The surface this antibody Fv covers is a helix of mixed hydrophobic and charged residues, together with neighbouring loops and helix ends, on a bacterial FkbP-type 22 kDa peptidyl-prolyl cis-trans isomerase. Every structure here, and every gain, loss or tie, is computed rather than measured.

Target: MTTPTFDTIEAQASYGIGLQVGQQLSESGLEGLLPEALVAGIADALEGKHPAVPVDVVHRALREIHERADAVRRQRFQTMAAEGVKYLEEKRQKRRCK

Starting Fv: VH: QVQLQQSGPRLVRPSQTLSLTCAISGDSISIAMAEWSWIRQSPSRGLEWLGRTLYFLKWNNKYAVSVESRITVNPDTSRNQFTLQLNSVTPEDTALYYCAREDDDDDTGELLFYWGQGTLVTVSS VL: QSALTQPASVSGSPGQSITISCTGTSSDVRRYKEIHWYQQHPDKAPKVLLYEDSKRPSGVSSRFSGSKSGNTASLTISGLQAEDQADYHCQSTGLFSRSVFGGGTKLTVL

Co-folded model of the target and the binder:
Amino acid sequence: MTTPTFDTIEAQASYGIGLQVGQQLSESGLEGLLPEALVAGIADALEGKHPAVPVDVVHRALREIHERADAVRRQRFQTMAAEGVKYLEEKRQKRRCK
Amino acid sequence: QVQLQQSGPRLVRPSQTLSLTCAISGDSISIAMAEWSWIRQSPSRGLEWLGRTLYFLKWNNKYAVSVESRITVNPDTSRNQFTLQLNSVTPEDTALYYCAREDDDDDTGELLFYWGQGTLVTVSS
Amino acid sequence: QSALTQPASVSGSPGQSITISCTGTSSDVRRYKEIHWYQQHPDKAPKVLLYEDSKRPSGVSSRFSGSKSGNTASLTISGLQAEDQADYHCQSTGLFSRSVFGGGTKLTVL
Repeated sequence: MTTPTFDTIEAQASYGIGLQVGQQLSESGLEGLLPEALVAGIADALEGKHPAVPVDVVHRALREIHERADAVRRQRFQTMAAEGVKYLEEKRQKRRCK
Repeated sequence: QVQLQQSGPRLVRPSQTLSLTCAISGDSISIAMAEWSWIRQSPSRGLEWLGRTLYFLKWNNKYAVSVESRITVNPDTSRNQFTLQLNSVTPEDTALYYCAREDDDDDTGELLFYWGQGTLVTVSS
Repeated sequence: QSALTQPASVSGSPGQSITISCTGTSSDVRRYKEIHWYQQHPDKAPKVLLYEDSKRPSGVSSRFSGSKSGNTASLTISGLQAEDQADYHCQSTGLFSRSVFGGGTKLTVL
């Protein structure tokens, strides 16, 4: 088994760009992204190819995955807020009793 | 019902900044992937797309090449509106300005178009 | 200036079919681009007739149809009626792309 190598400036720069994009996407809150589909979309755009997925289908998929990430963010916020309220109420009750 | 209501001045002096506002009712400006656009129309140039903003992860702007050095489209989520700012205007910027929303209907997938009422702006001394 | 070329005017008699063309480059018409068509009556905002080359919104008559071949998109109006007298605009747009309008076509119903 051979390890992939990137030994030209072009290959090394391309790989670095890929790392930066991947890090930004990992911070986006989007879940379930498929690296092979991302690479195919990038390659098709760079080559000016016809889209493999109809544009209206892409538009709806982007909205759906964004809304899922937004819902997870809201749920985490509600959980954190509830924990904060519980902590503050526990501190108030301890002060009043103690 | 989504409605787009425009406001702003009808007369602007050359070299000043043209600012127009489009207030949205019946929906949130923060809906992902909806396009919020500015378009103008004049007898000499017909319809001219100026630019748009769109929310996906962050606000994403795209502007027509002809005005990209002078234009800004700003969303304002707290007021549920978006604005056009066009700097250094000349009489050639005299036009009827429209704001518009383009988005897919959740149920049918049909592309829905909403236009503001239009604001005629004259750029003159 | 307009990257899309439309005839300045077309005319037809009631009952006839007419076609309005919208021609540009491959990058304006074919690759990653979709064509929208708008009808505009005097003193009114444009109204979308067709989107994504040939799709009709609810409430738009089936007399309006669209096609795209090579670098030319076409709007066809069959069974021409007096109320069809208006300006017609094509627009090239795409996911993640700038948009551009054609120069517009004035349709006269004789």

Binder residues are marked VH or VL, and unmarked residues belong to the target. Numbering is sequential along each chain. Each round mutates the template, the best design so far.

## Round 1

VH L57 rests against S28 and L30, VH D103 forms a salt bridge with R63, and VL L95 touches V58. Do VH L57->F, VH D103->G and VL L95->F make the association less stable?

Yes, predicted stability falls. No reliable pose emerges, so the lost charge and the bulkier side chains all remain suspects.

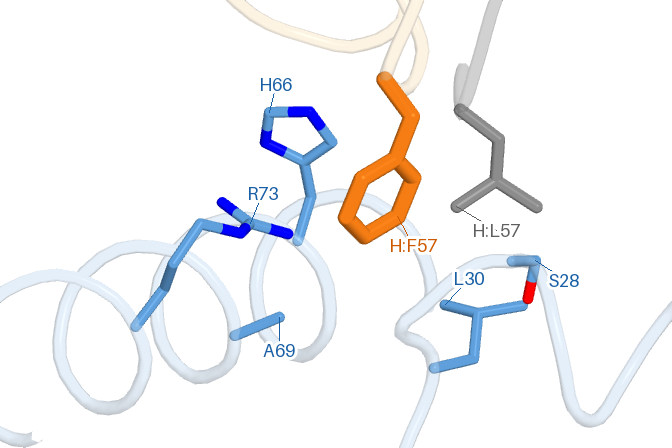
VH L57->F near S28, L30 and H66, with the old side chain gray, the new one orange and target residues blue. Each close-up shows one of several predicted models, with close polar atoms joined by dashes; the text counts only contacts that most of the models share.

## Round 2

VH M33 lies against H59, L62 and R63. Is the VH M33->Y variant a poorer binder than the template?

Yes, it is predicted to be poorer, and its placement is uncertain. A rigid ring may not fit where flexible methionine does.

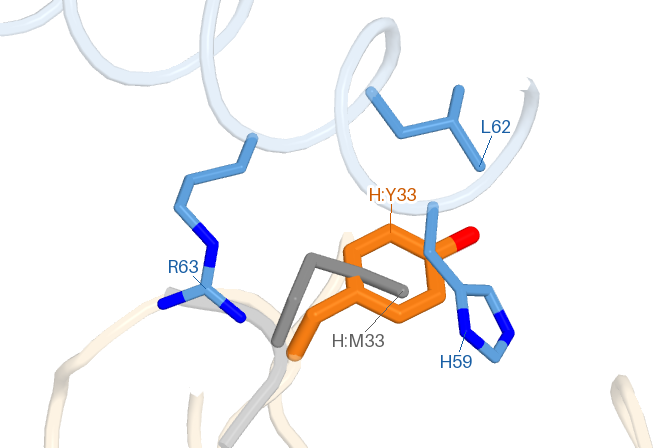
VH M33->Y beside H59, L62 and R63.

## Round 3

VH F56 touches L62 and H66, VH D103 pairs with R63, and VL E52 sits near the like-charged D56. Should we expect VH F56->H, VH D103->S and VL E52->N to improve the binder?

No, expect no meaningful change, so the template stays. Histidine keeps the ring's contacts, serine loses the salt bridge, and asparagine only grazes D56. Relief of repulsion may offset the lost attraction.

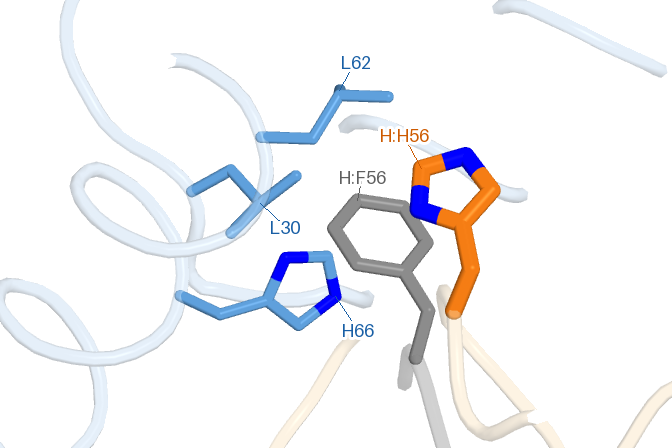
VH F56->H among L30, L62 and H66.

## Round 4

VH A32 contacts R63 and H66, VH F56 meets L62 and H66, and VL Y32 hydrogen-bonds to the backbone of D44 and K49. Does a variant with VH A32->N, VH F56->Q and VL Y32->Q outperform the template?

No, it is predicted to underperform. Losing two aromatic surfaces is a plausible cause, but there is no dependable structure to check.

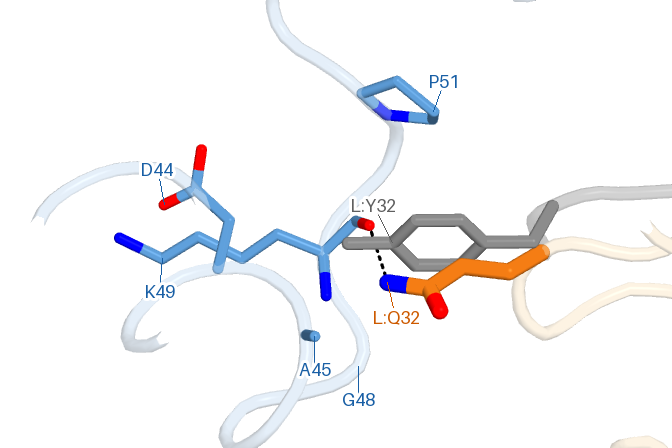
VL Y32->Q near D44, G48, K49 and P51.

## Round 5

VH L57 touches S28 and L30, VL R31 lies on G48, and VL L95 meets V58. What is the expected outcome of VH L57->V, VL R31->S and VL L95->T?

Predicted binding improves, and this variant becomes the template. Valine keeps leucine's contacts, including a backbone hydrogen bond to H66, while serine hardly reaches G48. Threonine hydrogen-bonds to H59, a polar pairing that may help, though no single mutation can take the credit.

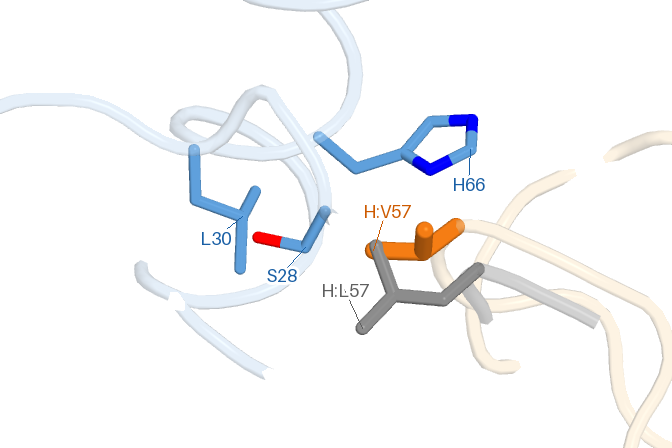
VH L57->V beside S28, L30 and H66.

## Round 6

VH M33 now leans on L62. Does VH M33->L destabilize the association?

Yes, the modelled association is less stable. Leucine touches H59, L62 and R63, but packing is lost between VH A32 and R63 and between VL E52 and V55. Its branched shape may shift the surrounding interface.

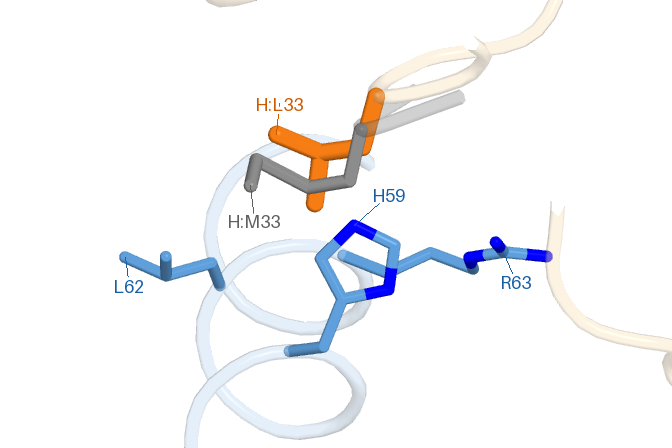
VH M33->L against H59, L62 and R63.

## Round 7

VH F56 contacts L30, L62 and H66, VH D106 forms a salt bridge with R63, and VL Y32 touches P51. Do VH F56->I, VH D106->T and VL Y32->W make a poorer binder?

Yes, a far poorer one by prediction, with no trustworthy pose. Removing a charge partner of R63 while reshaping two packing residues may be too disruptive.

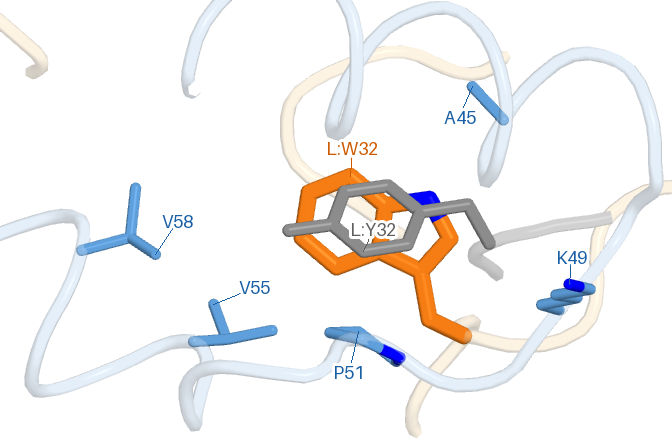
VL Y32->W near A45, K49 and P51.

## Round 8

VH M33 touches L62, VH D106 pairs with R63, and VH G109 just brushes D56. Should VH M33->A, VH D106->Y and VH G109->H improve the binder?

No, expect a steep decline. The complex cannot be modelled with confidence. This is another large loss involving VH D106, which suggests that its salt bridge matters but does not isolate it.

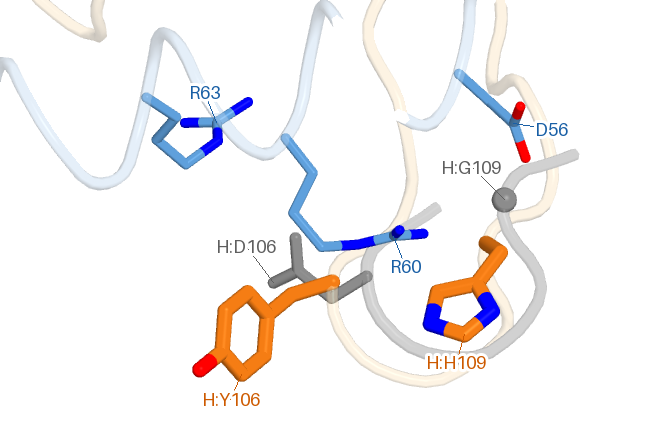
VH D106->Y and VH G109->H near D56, R60 and R63.

## Round 9

VH A32 nestles against R63 and H66, its backbone hydrogen-bonded to R63. Is it fair to say that VH A32->T outperforms the template?

No, its computed binding is weaker. Threonine touches both residues and hydrogen-bonds to H66, but the backbone bond to R63 disappears. Alanine's small size probably lets the main chain approach more favorably.

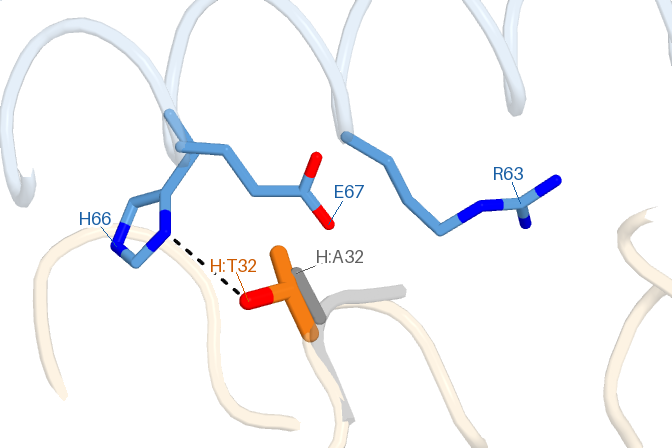
VH A32->T beside R63, H66 and E67.

## Round 10

VH A32 sits against R63 and H66, while VH D104 and VL T95 both hydrogen-bond to H59. How should VH A32->H, VH D104->E and VL T95->L affect binding?

It is predicted to be greatly impaired, and no pose is convincing. Histidine may crowd a tight site, glutamate keeps a negative charge near D56, and leucine lacks threonine's hydroxyl.

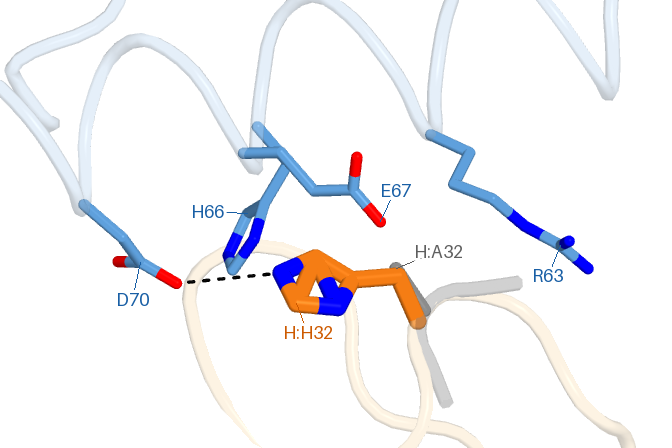
VH A32->H near R63, H66, E67 and D70.

## Round 11

VH M33 touches L62, VL R30 grazes G48, and VL T95 hydrogen-bonds to H59. Do VH M33->L, VL R30->G and VL T95->F make the association less stable?

Yes, computed stability drops. Leucine meets L62 and R63, glycine makes no lasting contact, and phenylalanine lies on H59 and L62 without a hydrogen bond, while VL F96 loses L62. The leucine, unfavorable alone, could account for the decline.

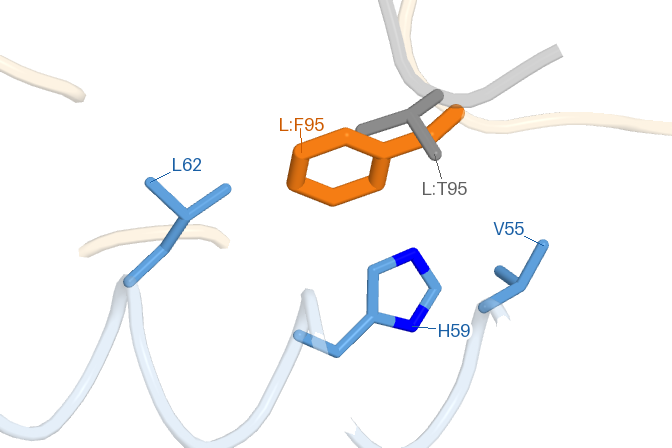
VL T95->F near V55, H59 and L62.

## Round 12

VH D104 lies against D56 and H59 and hydrogen-bonds to the latter. Is the VH D104->L variant a poorer binder?

No, it is predicted to be better and becomes the template. Leucine covers V55, D56 and H59. Although VL T95 loses H59, VH D103 and the VH M33 backbone gain hydrogen bonds to it. Replacing an acid beside D56 with a hydrophobic group that reaches V55 likely explains the gain.

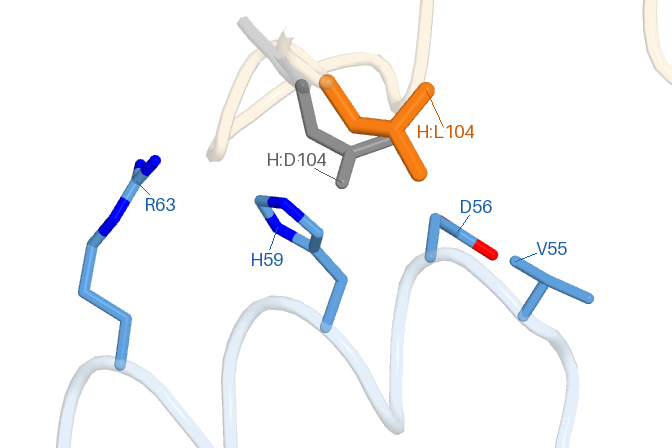
VH D104->L beside V55, D56 and H59.

## Round 13

VH L104 covers V55, D56 and H59, VL S31 now hydrogen-bonds to the G48 backbone, and VL E34 touches V55. Should we expect improvement from VH L104->Y, VL S31->R and VL E34->Y?

Yes, improvement is expected, and all three enter the template. Both tyrosines keep their predecessors' partners, while the restored arginine lies on G48 and hydrogen-bonds to the L46 backbone. Broader cover of V55 and new backbone bonds, from VL R30 to H50 and VL Y32 to G48, may all contribute.

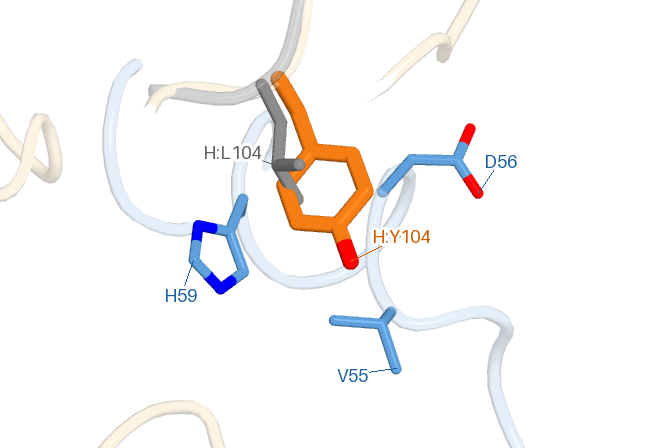
VH L104->Y against V55, D56 and H59.

## Round 14

VH Y104 spans V55, D56 and H59. Does the VH Y104->L variant outperform the template?

No, it is predicted to underperform. Leucine reaches the same residues, but VL T95 loses H59 and VL Y32 loses its packing with G48. This single reversal shows that tyrosine contributes in its own right, perhaps because its broad ring seats the neighbouring loops better.

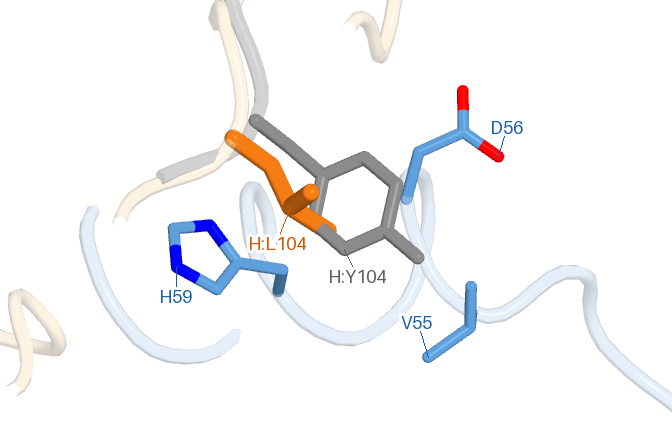
VH Y104->L beside V55, D56 and H59.

## Round 15

VH M33 touches H59 and L62, the VL K33 backbone hydrogen-bonds to H50, and VL T95 bonds to H59. What should follow from VH M33->L, VL K33->A and VL T95->F?

Predicted binding is impaired. Leucine adds contact with R63 as VH A32 loses its packing there, alanine scarcely reaches H50, and phenylalanine trades H59 for V55, V58 and L62. The added hydrophobic contact apparently cannot repay the losses.

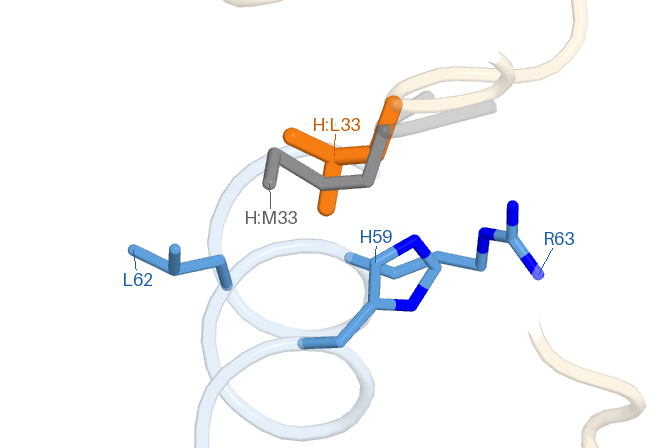
VH M33->L near H59, L62 and R63.

## Round 16

The same template residues contact H59, L62 and H50. Do VH M33->L, VL K33->Y and VL T95->L destabilize the association?

Yes, it is modelled as less stable. VH L33 again reaches R63, VL Y33 lies along G48, K49 and P51, and VL L95 moves to V58. Lost hydrogen bonds to H50 and H59 may add to the cost of replacing methionine.

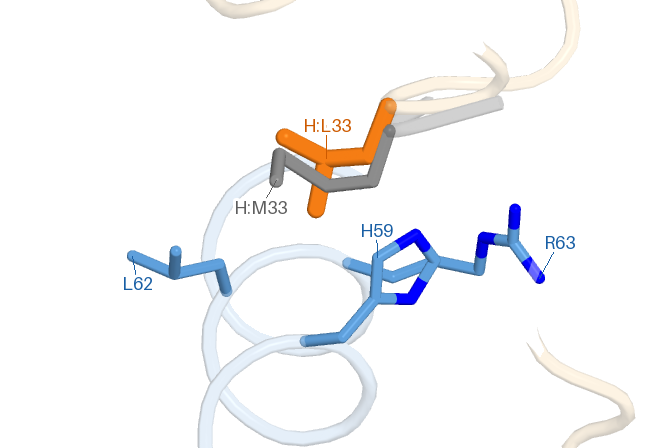
VH M33->L with H59, L62 and R63.

## Round 17

VH I31 touches R63, VH V57 meets S28 and L30, and VH Y104 spans V55, D56 and H59. Do VH I31->E, VH V57->Y and VH Y104->L give a poorer binder?

Yes, predicted binding is much poorer. All three positions keep their partners, and glutamate even adds a salt bridge to R63, though VL R30 loses its bond to H50 and VL T95 loses H59. Leucine was already unfavorable alone, but the contacts do not explain so large a drop.

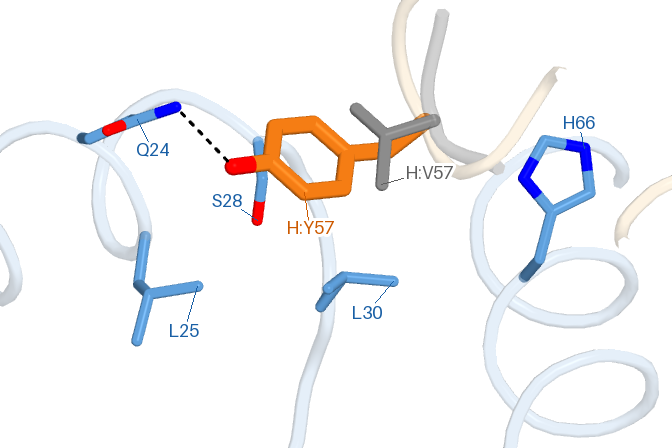
VH V57->Y near L25, S28, L30 and H66.

## What the target wants

The best design is that of round 13, predicted to bind far better than the start. It differs by VH L57->V, VH D104->Y, VL E34->Y and VL L95->T.

Final Fv: VH: QVQLQQSGPRLVRPSQTLSLTCAISGDSISIAMAEWSWIRQSPSRGLEWLGRTLYFVKWNNKYAVSVESRITVNPDTSRNQFTLQLNSVTPEDTALYYCAREDYDDDTGELLFYWGQGTLVTVSS VL: QSALTQPASVSGSPGQSITISCTGTSSDVRRYKYIHWYQQHPDKAPKVLLYEDSKRPSGVSSRFSGSKSGNTASLTISGLQAEDQADYHCQSTGTFSRSVFGGGTKLTVL

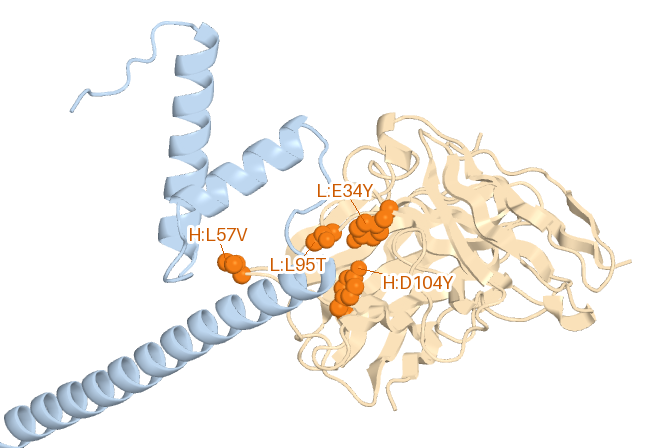
The final complex, with the target pale blue, the binder pale orange and side chains that differ from the start as orange spheres.

The predictions favor a binder that follows the helix from V55 to H66. Single mutations give the clearest preferences: tyrosine over leucine, and leucine over aspartate, at VH 104 beside V55 and D56; flexible methionine at VH 33 against H59 and L62; and small alanine at VH 32 against R63 and H66.

Combined mutations more tentatively favor an acid at VH 106 facing R63, a ring at VH 56, a compact hydrophobic residue at VH 57, threonine at VL 95 for H59, and tyrosine at VL 34 over V55. VL residues 30 to 33 hold the stretch from L46 to H50, largely through hydrogen bonds involving backbone.

The predictions argue against negative charge at VH 104, extra bulk at VH 32, and leucine or tyrosine at VH 33. They also warn against judging a mutation by one new contact, since it may cost others nearby.